# Side Chains at a Helical Surface: A Nanobody Against a Nucleoside-Triphosphatase

The target is a nucleoside-triphosphatase from Eubacteriales, and the binder is a nanobody. Each chain is numbered straight through from its first residue.

Target sequence: MKNKIFITAKPGSGKTTAIKEIVSQIGIEKCKGFYTEEIRKNQKRAGFKIKTLDGREGILASTDSKSGLRHGKYGLDIETFEELCLSSIESGIDDDKVIVIDEVGPMEMHSEKFKTLLKIIIKRPSIVIGSICYRNFPWIDEFKRSKEIEVIELNLENRNDIPSIVLTKLGIK

Starting nanobody: QVQLQESGGGLVQPGGSLRLSCAASGSVTSDHLFGWYRQPPGKQREWVATISSRGLAIYADSVKGRFAISRDNAKNTVYLQMNDLKPEDTAVYYCNASRDMRNSWGQGTQVTVSS

Structure prediction before any mutation:
């Protein structure tokens, strides 16, 4: 029985909303980890930020960044991402906490630390829920094939059922 | 402000071992993340290992299985045990402390692996 479940979906299909619903039903105090959210300027996507479940925030990617490390038009702040990710997750790995990882995506793949953390987490007893990018990306595709994890596709037809399906698979409801 | 001072570097033969220490002082807390980075000759600084506030250790692939990071919160000291050293491990090693998206760096200690 797999207790590492990742939701994949086409952009804008409600991955983060489904994860937030699952966290709400579990109880936020029983969860550790983070979400990724868009930053918009003048109604255009201008970057992404990390928001931890314990209330911290930081910029992952921004069009305004002068960083030499880039992903498309975005300058990346991988060090901020790594600190928020590691610090928000570590306290749950050796506890009875559910680990939330939103998202395993192409930008996050610039972090060797994050890749290493993912491989450790999925071998630990803790429940993991998260999201994973829909499009093909070599490292992520290999990660999706890990025997420890289950990937569930969310679409417009099933998105309202996904939280219940995940909670049932985890033995929570 | 966190102040970091590395020590323990030196010259060692391939296959040898070294233990690096990083003494942290100032506004250091148990919530800090600590790490080791290294800068090989003529190359950019690269990540080696990180230890979280609760003791979770993660390593770059190039050192996994050979290096061990640890911390002693009572002494505010971080260690890097380096075993089975190779010539490509030759670098200046830097200690890093991170909290609240603020990074502090030590001045570095030289490790040279040469026969």
């Amino acid at each position: 029985m797999k207790n590492k479940i990742f939701i994949t979906a086409k952009p804008g299909s409600g991955k983060t909303t489904a994860i937030k619903e699952i966290v709400s039903q579990i109880g936020i105090e029983k969860c550790k980890g983070f979400y990724t959210e868009e930053i918009r300027k003048n109604q255009k996507r201008a970057g992404f930020k990390i928001k931890t479940l314990d209330g911290r925030e930081g910029i992952l990617a921004s069009t305004d960044s002068k960083s030499g490390l880039r992903h498309g038009k975005y300058g990346l702040d991988i060090e901020t991402f790594e600190e928020l990710c590691l610090s928000s997750i570590e306290s749950g790995i050796d506890d009875d906490k559910v680990i939330v990882i939103d998202e395993v995506g192409p930008m996050e793949m610039h972090s060797e630390k994050f890749k290493t953390l993912l491989k450790i987490i999925i071998k630990r007893p803790s429940i993991v829920i998260g999201s994973i990018c829909y499009r093909n990306f070599p490292w992520i595709d290999e990660f999706k094939r890990s025997k420890e994890i289950e990937v569930i596709e969310l679409n417009l037809e099933n998105r309202n059922d996904i939280p219940s399906i995940v909670l049932t698979k985890l033995g929570i409801k | 402000q966190v102040q970091l001072q590395e020590s323990g570097g030196g010259l060692v033969q391939p296959g040898g071992s070294l233990r690096l220490s990083c003494a942290a002082s100032g506004s250091v807390t148990s919530d800090h993340l600590f790490g080791w980075y290294r800068q090989p000759p003529g190359k950019q600084r690269e990540w080696v290992a990180t230890i979280s506030s609760r003791g979770l250790a993660i390593y770059a692939d190039s050192v996994k299985g050979r290096f061990a990071i640890s911390r002693d919160n009572a002494k505010n000291t971080v260690y890097l045990q380096m075993n089975d050293l190779k010539p490509e491990d030759t670098a200046v090693y830097y200690c890093n402390a991170s909290r609240d998206m603020r990074n502090s760096w030590g001045q570095g200690t030289q490790v040279t692996v040469s026969s």

Every structure and every binding effect described here was computed, not measured in a laboratory.

## CDR1 and CDR2 around L86 and T116

In terms of binding, the combined change L33P, S53L, I58V and Y59E was predicted to be a large step backward from the starting design, which remained the reference. In that design, L33 in CDR1 packed on the target's E83 and L86. In CDR2, S53 hydrogen-bonded to E90 through both backbone and side chain, I58 packed on K113, T116 and I120, and Y59 only grazed T116. The model could not place the variant reliably, so its new contacts are unknown. One likely cost is at position 33, where proline offers less hydrophobic bulk than leucine, but the four changes cannot be separated.

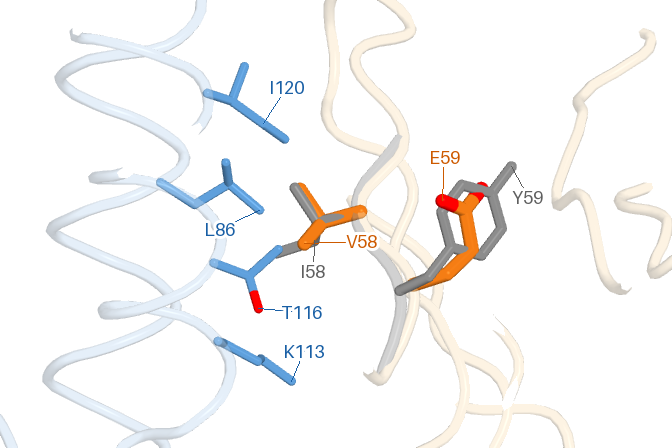
Close-up of I58V and Y59E laid onto the earlier design's pose, with the old side chains in gray, the new ones in orange, and the target's L86, K113, T116 and I120 in blue. The close-ups each come from a single predicted structure, whose polar contacts are dashed; only those that persist from model to model count as bonds in the text.

In the S52Y, I58V variant, the bond with the target was predicted to be far weaker than in the best design so far, still the starting one. The binder's S52, in CDR2, packed on the target's L86 and E90 and hydrogen-bonded to E90, while I58 covered K113, T116 and I120. No trustworthy arrangement emerged for the replacements. Tyrosine is much larger than serine, so crowding at position 52 may have contributed. Valine is only slightly smaller than isoleucine, and its share of the loss is unclear.

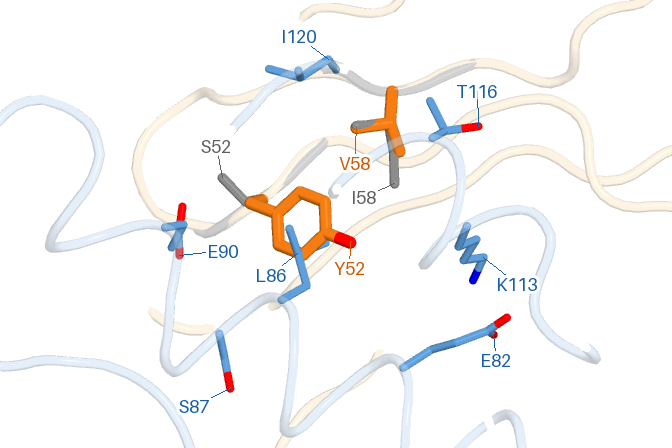
Close-up of S52Y and I58V laid onto the earlier design's pose, near the target's E82, L86, S87, E90, K113, T116 and I120.

## CDR3 beside E79 and E83, with CDR2 alongside

Our model suggested that S98P with N103G strongly hinders recognition of the target, and neither change was kept. Both residues sit in CDR3. S98 hydrogen-bonded to the target's E83, and N103 made only slight contact with E79. The variant's own contacts could not be read with confidence. Proline's side chain cannot form the hydrogen bond that serine's did, which may explain part of the loss.

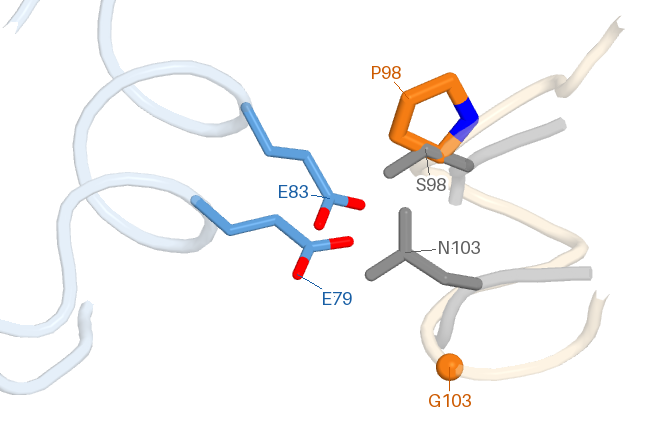
Close-up of S98P and N103G beside the target's E79 and E83.

In terms of binding, T50I, S53Y, I58F and S98Y together were predicted to be a large step backward from the best design so far, and the starting design stayed in place. The binder's T50 lightly touched the target's L86 and K113. S53 held E90 through two hydrogen bonds, I58 packed on K113, T116 and I120, and S98 hydrogen-bonded to E83. The prediction gave no dependable position for the new side chains. All four are larger than the ones they replaced, so crowding is a reasonable inference, though not one that can be assigned to a single position.

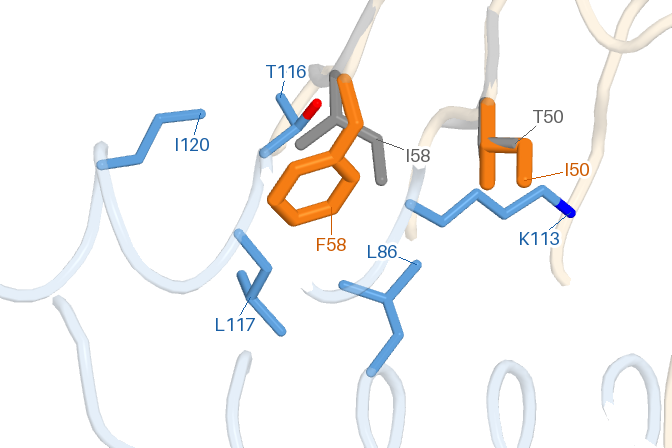
Close-up of T50I and I58F laid onto the earlier design's pose, near the target's L86, K113, T116, L117 and I120.

In the I58L, D100N, M101G, N103R variant, the bond with the target was predicted to be stronger than in the best design so far, and all four changes were carried forward. L58 packed on the target's L86 and T116, whereas I58 had packed on K113, T116 and I120. N100 and G101 kept the backbone hydrogen bonds to E83 made by their predecessors, although G101 gave up methionine's packing on T80 and L84. R103 packed on E79 and formed a salt bridge with it, where N103 had barely made contact.

Elsewhere, the binder's R54 gained a salt bridge with D94 but lost its hydrogen bond to the backbone of S91. S52 no longer packed on E90, and S53 lost a hydrogen bond to the same residue. The opposite charges of R103 and E79 offer one plausible source of the gain, but the four changes arrived together.

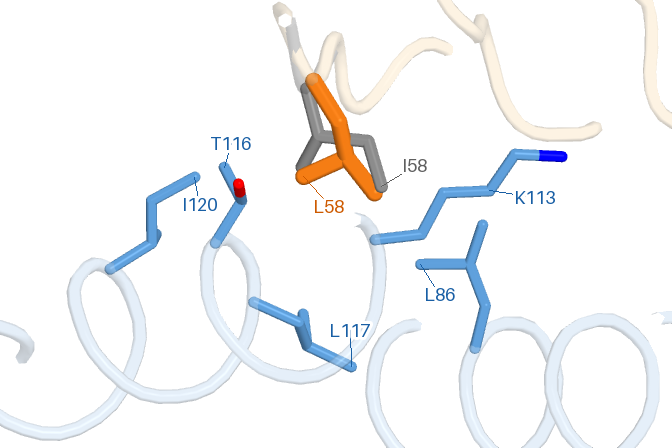
Close-up of I58L near the target's L86, K113, T116, L117 and I120.

Our model suggested that Y59S, S98N, R99Y and R103H together strongly hinder recognition of the target, so the previous design was retained. Before the change, the binder's R103 packed on E79 and paired with its charge. Y59 lightly touched T116, and S98 and R99 did the same to E83. How the replacements would sit remained unresolved. Histidine is mostly uncharged at neutral pH, so it probably makes a weaker partner for E79 than arginine does. The other three changes may also have mattered.

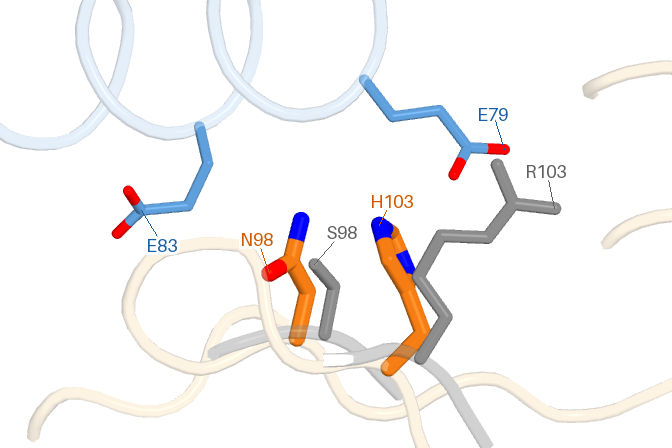
Close-up of S98N and R103H beside the target's E79 and E83.

In terms of binding, S52R with S98D was predicted to be a large step backward from the best design so far, and both serines stayed. S52 packed on the target's L86 and hydrogen-bonded to E90, while S98 was in slight contact with E83. The modelled variant did not give a usable set of contacts. Aspartate at position 98 would bring a negative charge near E83, which is also negative, so repulsion may have played a part.

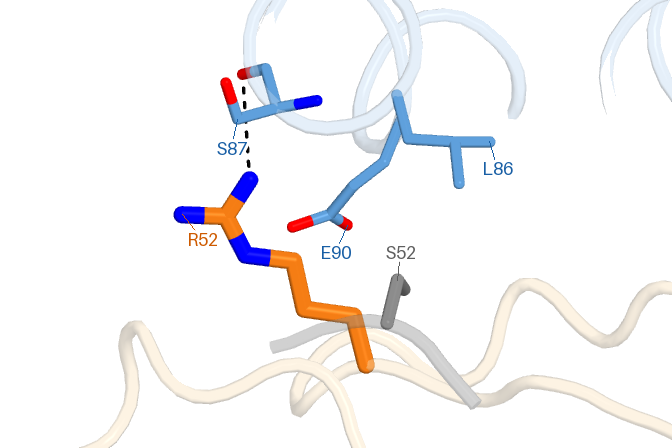
Close-up of S52R near the target's L86, S87 and E90.

## The acidic stretch from E90 to D95

In the R54I, L58D variant, the bond with the target was predicted to be far weaker than in the best design so far, and neither change was kept. The binder's R54, in CDR2, packed on the target's E90, S91 and D94, formed salt bridges with D94 and D95, and made a backbone hydrogen bond to E90. L58 packed on L86 and T116. The new pose was too uncertain to interpret. Isoleucine has no charge with which to replace the salt bridges, a likely part of the loss, although L58D also put a charge where a hydrophobic side chain had been.

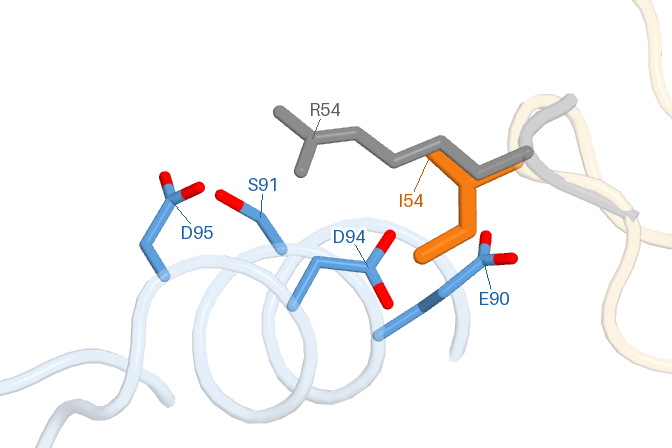
Close-up of R54I laid onto the earlier design's pose, near the target's E90, S91, D94 and D95.

Our model suggested that L33M with L56H hinders recognition of the target, so both leucines stayed. This time the contacts could be followed. M33 packed on the target's E83 and L86, where L33 had packed on L86 alone. H56 packed on E90 and D94 and hydrogen-bonded to D94, but L56's backbone hydrogen bond to E90 was gone. S52 also lost its packing on L86, and R54 its backbone hydrogen bond to E90. The new contacts apparently did not make up for the lost ones.

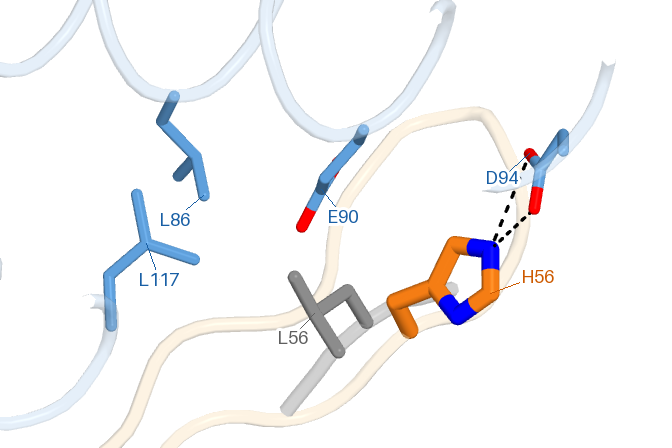
Close-up of L56H near the target's L86, E90, D94 and L117.

## Positions 52, 58, 98 and 101 along the helix

In terms of binding, L58Y with G101R was predicted to be a large step backward from the best design so far, which was left unchanged. The binder's L58 packed on the target's L86 and T116, and G101 made a backbone hydrogen bond to E83. The variant's placement was not reliable enough to show what became of either contact. Both new side chains are much bulkier than the old, so poor fit is a reasonable inference. An arginine near E83 might have been expected to help through its charge, but no benefit was evident.

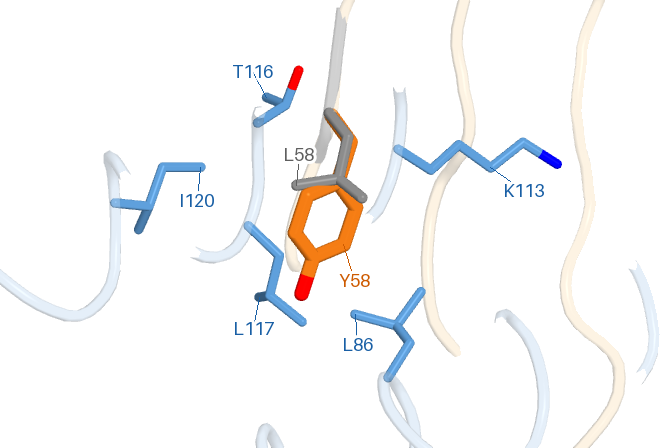
Close-up of L58Y laid onto the earlier design's pose, near the target's L86, K113, T116, L117 and I120.

In the S52K, G101Y variant, the bond with the target was predicted to be far weaker than in the best design so far, and both changes were dropped. S52 lay against the target's L86 and hydrogen-bonded to E90, while G101 held E83 through its backbone. Again, the model left the new contacts undefined. Lysine's positive charge might have suited E90, but both replacements add considerable bulk, which may have outweighed any attraction.

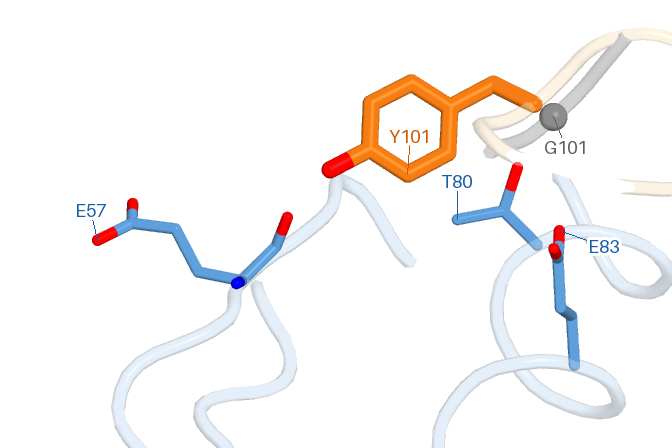
Close-up of G101Y laid onto the earlier design's pose, near the target's E57, T80 and E83.

Our model suggested that S52D with S98Y strongly hinders recognition of the target, and the two serines were retained. S52 had its packing on the target's L86 and its hydrogen bond to E90, and S98 lightly touched E83. No firm binding arrangement was found for the pair. Aspartate near E90 would set two negative charges close together, a probable penalty, though the larger tyrosine at position 98 could also have contributed.

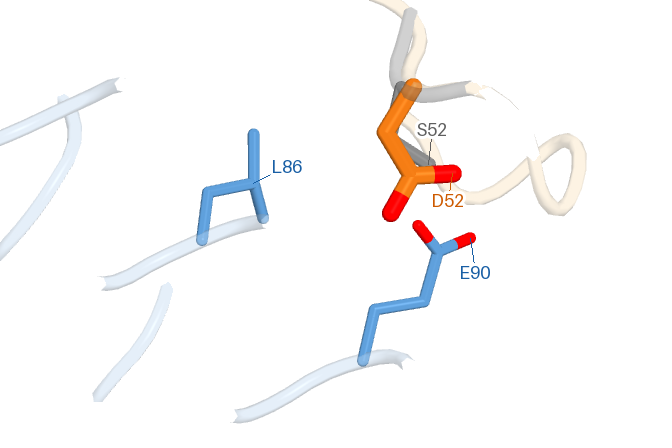
Close-up of S52D laid onto the earlier design's pose, near the target's L86 and E90.

## Positions 33, 59, 103 and 50

In terms of binding, L33I with Y59I was predicted to be an improvement over the best design so far, and both changes were carried forward. I33 packed on the target's E83 and L86, where L33 had packed on L86 alone. I59, like Y59, only brushed T116. Isoleucine keeps position 33 hydrophobic, which suits L86, but these modest differences do not fully explain the gain or divide it between the two changes.

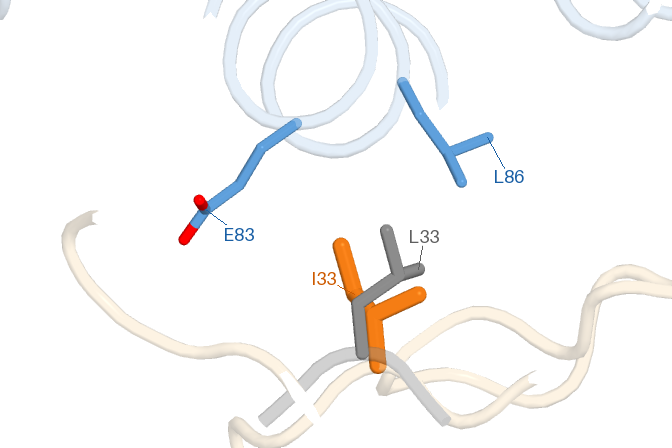
Close-up of L33I near the target's E83 and L86.

In the R103D variant, the bond with the target was predicted to be weaker than in the best design so far, so R103 stayed. In that design, R103 packed on the target's E79, formed salt bridges with E79 and E83, and hydrogen-bonded to T80. D103 kept no lasting contact with the target. This was a single change, so the predicted loss belongs to it. Reversing the charge beside two glutamates is the likely reason.

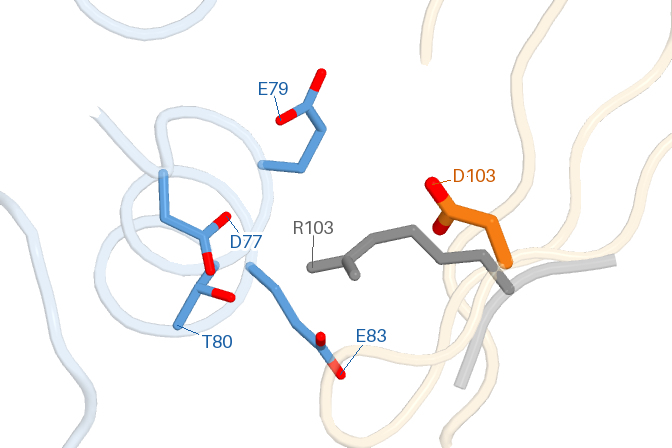
Close-up of R103D near the target's D77, E79, T80 and E83.

Our model suggested that T50R strongly hinders recognition of the target, and T50 was kept. This CDR2 residue touched the target's L86 and K113 only lightly, yet replacing it alone carried a large predicted cost. The model offered no reliable pose to show why. Arginine is much larger than threonine, so it may simply not fit there.

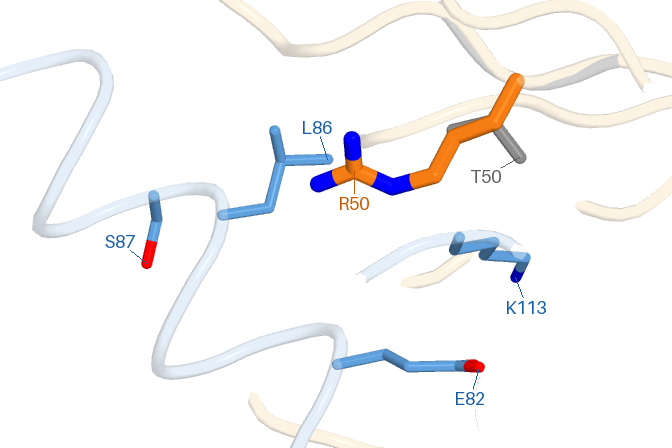
Close-up of T50R laid onto the earlier design's pose, near the target's E82, L86, S87 and K113.

## CDR2 against L86 and E90, with CDR3 at its side

In terms of binding, R54H, L58W, R99H and R103K together were predicted to be a large step backward from the best design so far, and none was adopted. The binder's R54 paired with the target's D94 and D95, L58 packed on L86, T116 and L117, R99 lightly touched E83, and R103 bridged E79 and E83. The new contacts could not be established. Lysine preserves the positive charge at position 103, so the loss may lie elsewhere, perhaps in tryptophan's much greater size at position 58.

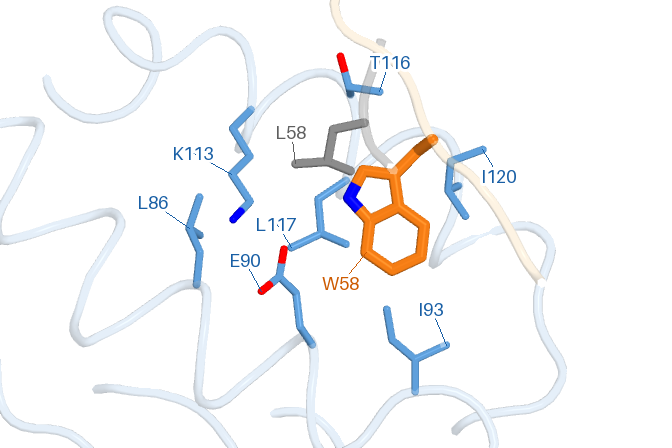
Close-up of L58W near the target's L86, E90, I93, K113, T116, L117 and I120.

In the S53Y, L58N, I59Q, R103H variant, the bond with the target was predicted to be far weaker than in the best design so far, which stayed as it was. S53 lightly touched the target's E90, and I59 did the same to T116. L58 packed on L86, T116 and L117, while R103 held E79, E83 and T80. The model did not resolve the variant's fit. Asparagine is polar and a poor substitute for leucine against L86 and L117, one probable cost among four changes.

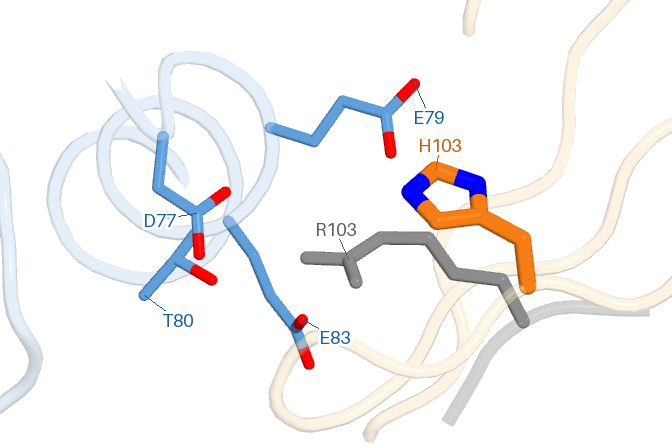
Close-up of R103H laid onto the earlier design's pose, near the target's D77, E79, T80 and E83.

Our model suggested that S52G enhances recognition of the target, and this single change was carried forward. G52 only lightly touched the target's L86 and E90, giving up serine's packing and hydrogen bond. In exchange, S53 and G55 gained backbone hydrogen bonds to E90, and S98 gained a hydrogen bond to E83. Removing the side chain may have let the neighboring residues settle closer to the target.

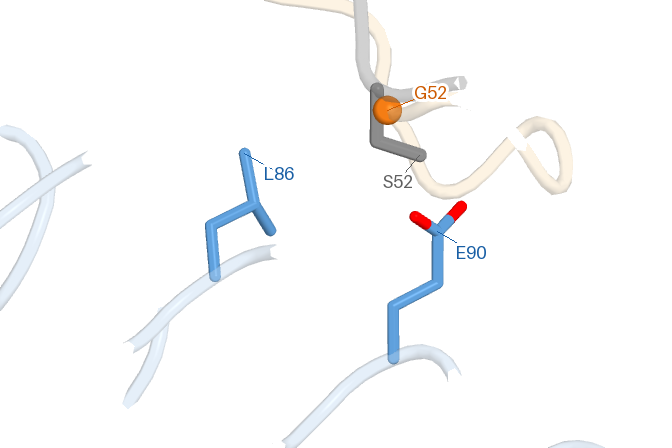
Close-up of S52G near the target's L86 and E90.

## The assembled interface

The S52G variant was the best design overall. It combined L33I, S52G, I58L, Y59I, D100N, M101G and N103R, and was predicted to bind far better than the starting design.

Final nanobody: QVQLQESGGGLVQPGGSLRLSCAASGSVTSDHIFGWYRQPPGKQREWVATIGSRGLALIADSVKGRFAISRDNAKNTVYLQMNDLKPEDTAVYYCNASRNGRRSWGQGTQVTVSS

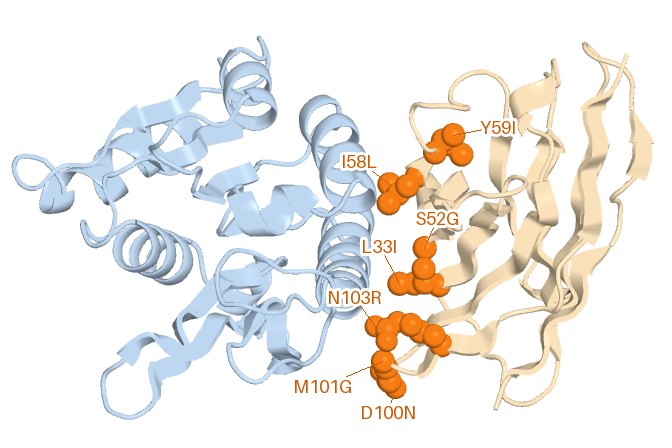
The whole final complex, with the target in pale blue, the binder in pale orange, and the side chains that differ from the start shown as orange spheres.

## What this target wants from a binder

The predictions favor positive charge opposite the target's acidic residues. At position 103, arginine reached E79 and E83, and the aspartate tested alone there was predicted to be worse. At position 54, arginine paired with D95 in the final design. Its replacements, isoleucine and histidine, failed only in company, so their cost is less certain.

Hydrophobic side chains of moderate size are favored over the target's helices. Isoleucine at position 33 packed on E83 and L86, and leucine at position 58 packed on L86, T116 and L117. Neither change was tested alone. Smaller, larger, polar and acidic residues at position 58 all appeared in failed combinations.

Small residues are favored where the chains run close. Glycine at position 52 has direct support, while every larger replacement there failed alongside other changes. Threonine at position 50 is preferred to arginine, again on the evidence of a single change. Serine at position 98 and glycine at position 101 look suitable, but their alternatives were never isolated.

The backbone matters too. In the final design, positions 53 to 56 made backbone hydrogen bonds to E90, and positions 100 and 101 made them to E83. In the framework, which was never varied, Y37 hydrogen-bonded to K113 and W47 packed on E112, K113 and T116. The predictions therefore advise against bulk at positions 50 and 52 and against negative charge beside E79 and E83, with the firmest evidence at positions 50, 52 and 103.